User: The target is a bacterial DUF2892 domain-containing protein: MNSPNRADATISAADRVRRSTPSHSNVEIDRQTDRNIRRYIGASREAILARIHQLDKEWDIERVIEVNASSLALTGLVLGLTVDKRWFALSGTVLSFLLQHGLQGWCPPVPILRRLGFRTRREIDREKYALKAYLT

The starting binder is a nanobody: EVQLVESGGGLVQPGGSLTLSCAASGFTFDFDLSAWYRQAPGKKRELVAGIFDDGETKYDDSVKGRFTISRDNAKNSVYLQMNSLRAEDTAVYYCARFTQWEYLWSPRVWGQGTLVTVSS

Where do they meet?

Advisor: All structures and binding effects here are computed, not measured. The site is mostly helical. The nanobody's CDR2 surrounds target R38 with acidic side chains, CDR1 reaches target R6, I41 and Y134, and CDR3 lies along the target from D125 to T136.

User: What do the nanobody mutations L33Y and E56D do?

Advisor: L33 in CDR1 rests against target I41 and Y134, and E56 in CDR2 forms a salt bridge with target R38. Predicted affinity is far lower than for the start, which remains the current lead. No reliable pose emerges. Tyrosine may be too bulky, or aspartate too short.

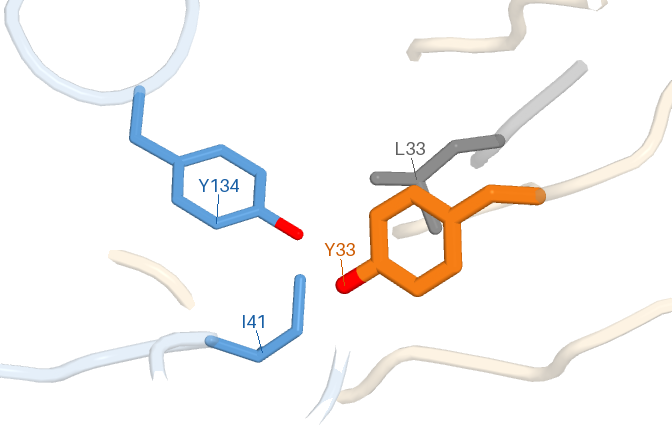
L33Y beside target I41 and Y134, with the old side chain gray, the new one orange and target residues blue. Each close-up shows one of several predicted models, with close polar atoms joined by dashes; the text follows the consensus of the predictions, so the two can differ.

User: And T28Y with A35I?

Advisor: In CDR1, T28 has no lasting contact and A35 grazes target I41. The pair is expected to hurt badly. The mutant cannot be placed confidently, so crowding by isoleucine is only a guess.

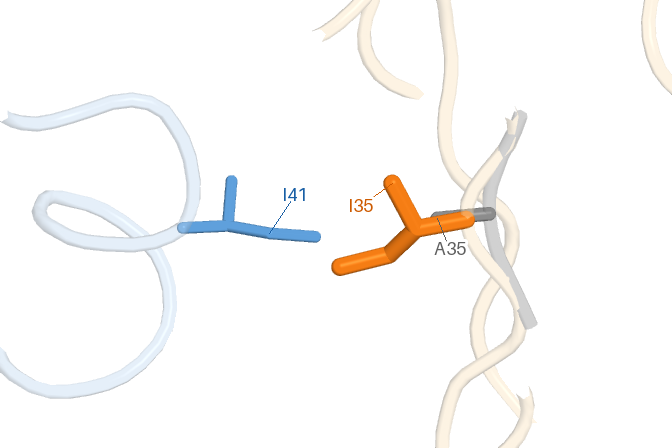
A35I near target I41, overlaid on the earlier pose.

User: What about F98L and S106M in CDR3?

Advisor: F98 lies against target A133 and Y134, while S106 brushes A133. These mutations are predicted to be very damaging. Their contacts are uncertain, but leucine may cover that surface less well than a flat ring.

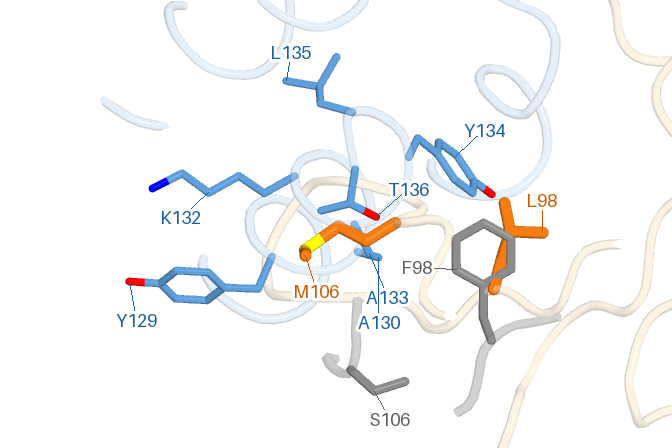
F98L and S106M near target A133 and Y134, overlaid on the earlier pose.

User: Suppose E56Y is paired with F98S?

Advisor: E56 pairs with target R38, and F98 covers target A133 and Y134. Predicted affinity is much lower, with no dependable pose. Losing the charge, the ring or both could explain it.

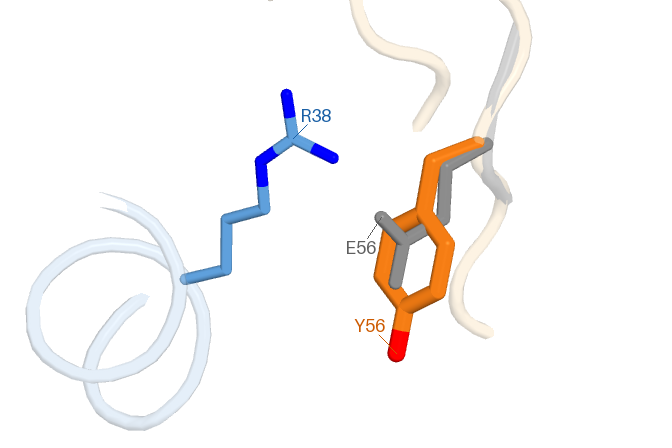
E56Y beside target R38, overlaid on the earlier pose.

User: How do D32F and F52E fare?

Advisor: D32 in CDR1 makes a salt bridge with target R6, and F52 in CDR2 leans on target R38 and I41. The combination is expected to hurt severely. Its placement is unresolved, though glutamate plausibly makes a poor neighbor for the target's nonpolar I41.

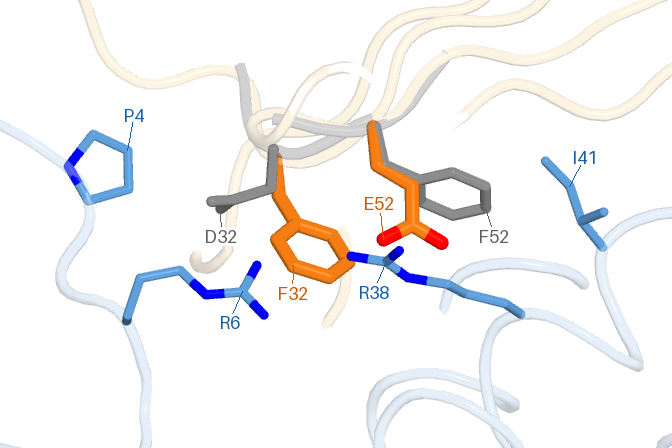
D32F and F52E with target R6, R38 and I41, overlaid on the earlier pose.

User: What happens with A35L and D54Q?

Advisor: A35 just reaches target I41, and D54 in CDR2 pairs with target R38. This mutant is predicted to be highly damaging. Without a trustworthy pose, added bulk and lost charge both remain possible causes.

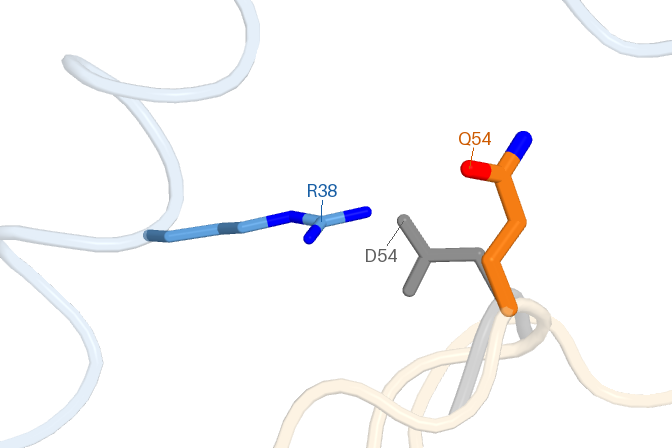
D54Q beside target R38, overlaid on the earlier pose.

User: And S34T with W105P?

Advisor: S34 in CDR1 has no regular partner, whereas W105 in CDR3 spans target Y129, A130 and A133. Predicted affinity is lower, so the start is still the current lead. The new contacts are unclear. Proline removes a broad ring and may distort the loop.

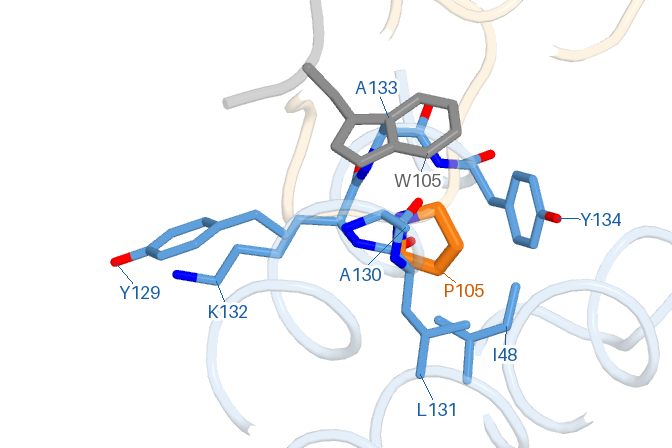
W105P near target Y129, A130 and A133, overlaid on the earlier pose.

User: What about D32W, D53S and L104Y?

Advisor: D32 and D53 form salt bridges with target R6 and R38 respectively, while L104 in CDR3 has no stable contact. The trio is predicted to be advantageous and becomes the current lead. The nanobody shifts, W32 settles against target I37 and Y134, Y104 meets target Y129, and S53 sits free. The new aromatic packing probably outweighs the lost salt bridges, though no single mutation can be credited.

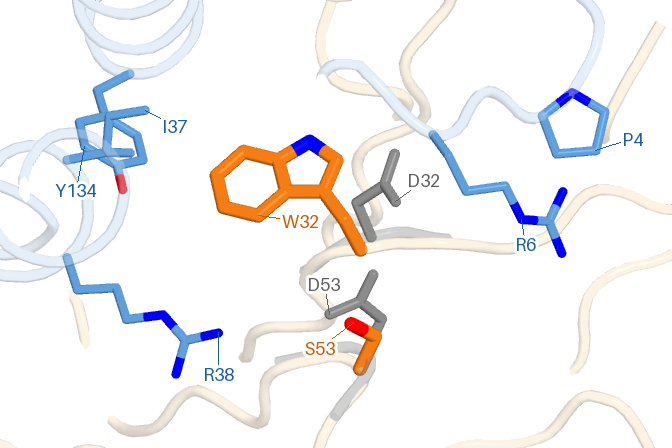
D32W and D53S with target R6, I37, R38 and Y134.

User: What do W101T and P107S do in CDR3?

Advisor: W101 touches target N5, and P107 has no consistent partner. Together they are expected to help, and both carry forward. The pose moves again, with T101 disengaged and S107 grazing target A133. These contacts do not explain the gain.

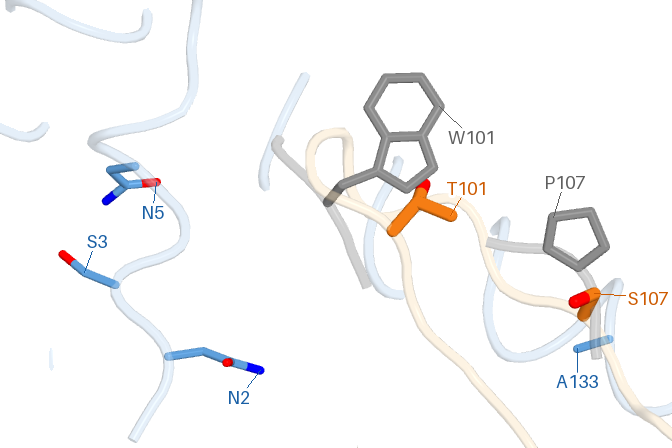
W101T and P107S with target N5 and A133.

User: How about F52M with Y103H?

Advisor: F52 now rests on target R38, and Y103 in CDR3 skims target A7, D8, A9, R122 and Y129. Predicted affinity is lower than the current lead's. In a shifted pose, M52 keeps the R38 contact but H103 disengages. Binder K58 gains hydrogen bonds to the target backbone at R39 and I41, perhaps too little to offset binder E56 losing its salt bridge with target R38.

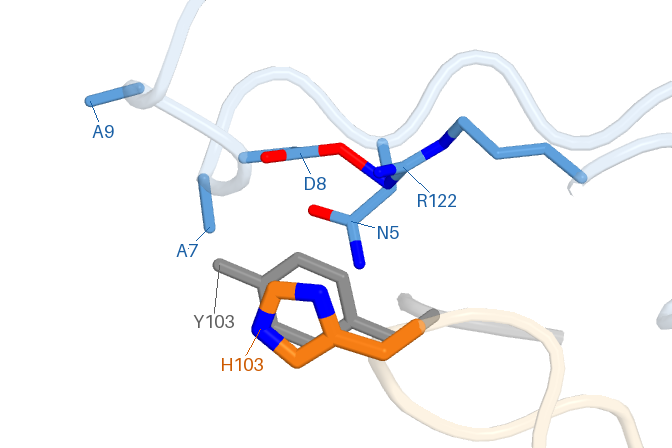
Y103H near target A7, D8, A9 and R122.

User: And F52L with Y103K?

Advisor: Again, F52 starts on target R38 and Y103 has only glancing contacts. The pair is expected to hurt. L52 meets target R38 and I41, and binder K58 hydrogen-bonds to that isoleucine's backbone, but K103 finds no steady partner. Both mutants suggest that the original ring matters at one or both positions.

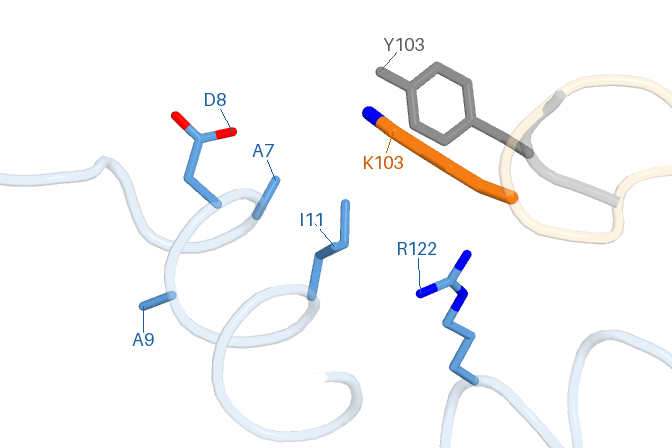
Y103K near target A7, D8, A9, I11 and R122.

User: What comes of D54N and T101W?

Advisor: D54 has its salt bridge with target R38, and T101 makes no lasting contact. Predicted affinity is higher, making this the current lead. N54 only brushes R38, and the restored W101 stays unengaged. However, binder F52 gains target I41, and binder Y103 gains target E123 and R126, so the benefit may be indirect.

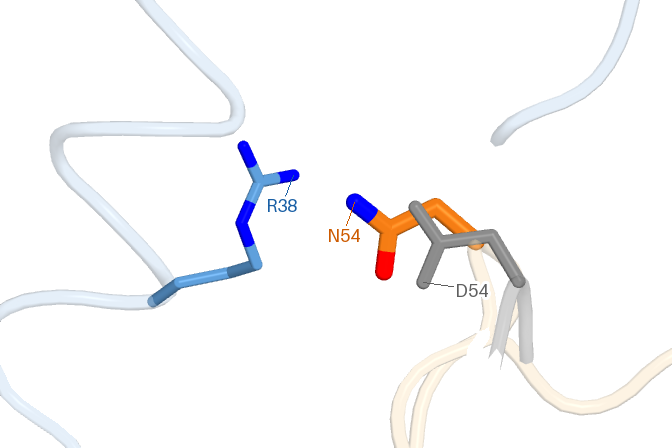
D54N beside target R38.

User: What about W32E and Y104R?

Advisor: W32 nestles against target I37, A130 and Y134, and Y104 against target R122, D125, R126 and Y129. Replacing them is predicted to be very damaging. The nanobody shifts, E32 disengages and R104 keeps only Y129. Binder W101 picks up target I37 and A130, but binder Y103 and W105 lose packing. Glutamate probably suits the nonpolar patch poorly, and the target's arginines may repel R104.

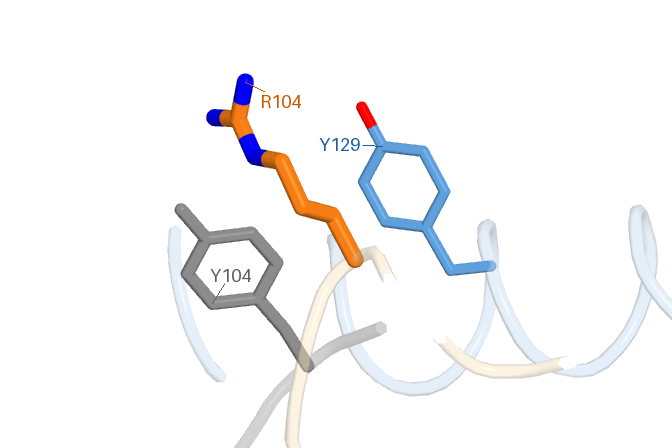
Y104R beside target Y129, with the earlier binder overlaid on the new pose.

User: And S53V with Q100I?

Advisor: S53 has no regular contact, while Q100 in CDR3 lies against target R126. These mutations are expected to hurt. Neither new side chain engages, although binder W110 gains a hydrogen bond to the backbone of target T136. Polar glutamine may suit the arginine better than isoleucine does.

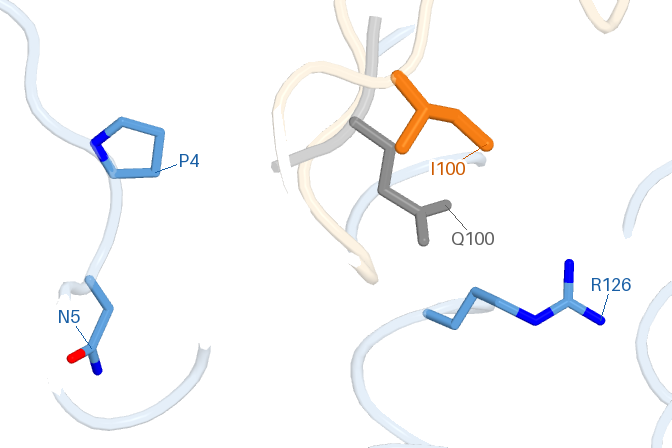
Q100I with target P4, N5 and R126.

User: How do Q100L, W105P and S106G fare?

Advisor: The original residues touch target R126, Y129 and A130 respectively. Predicted affinity is far lower. In an altered pose, L100 meets target P4 and N5, P105 and G106 hold no contact, and binder Y103 leaves target R122, E123 and R126. Rigid proline beside flexible glycine may reshape CDR3.

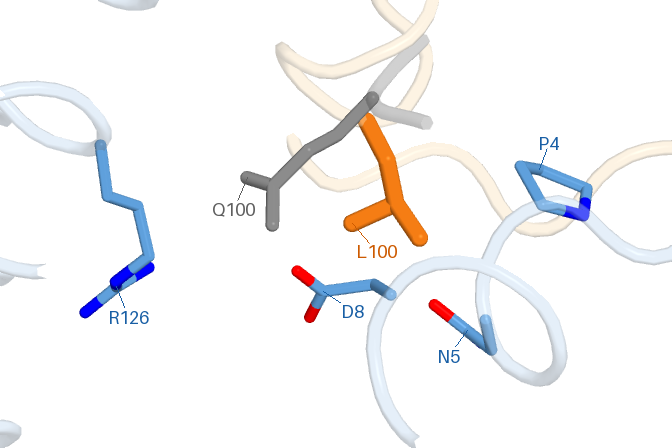
Q100L with target P4, N5, D8 and R126.

User: Which design is best overall, and what does this target want?

Advisor: The best carries D32W, D53S, D54N, L104Y and P107S: EVQLVESGGGLVQPGGSLTLSCAASGFTFDFWLSAWYRQAPGKKRELVAGIFSNGETKYDDSVKGRFTISRDNAKNSVYLQMNSLRAEDTAVYYCARFTQWEYYWSSRVWGQGTLVTVSS

Its predicted affinity is far higher than the start's, with moderate confidence in the modelled interface.

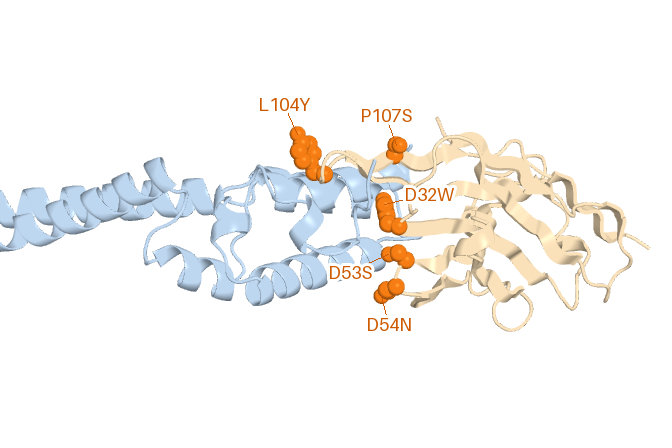
The final complex, with the target pale blue, the binder pale orange and side chains that differ from the start as orange spheres.

The predictions favor broad aromatic and nonpolar packing. Binder W32, L33 and F98 gather around target Y134, while binder Y103, Y104 and W105 cover the target helix from R122 to Y129. Binder L47, F52 and K58 meet target I41, and binder R108 hydrogen-bonds to the target backbone at Y134 and T136. Acidic E56 on the binder still pairs with target R38, but the acids at binder positions 53 and 54 appear dispensable.

On the nanobody, the predictions also favor keeping Q100 polar and A35 small. They disfavor proline at 105, exchanging W32 and Y104 for charged residues, and replacing the rings at 52, 98 and 103. Because every mutant combines changes, each of these preferences remains an inference.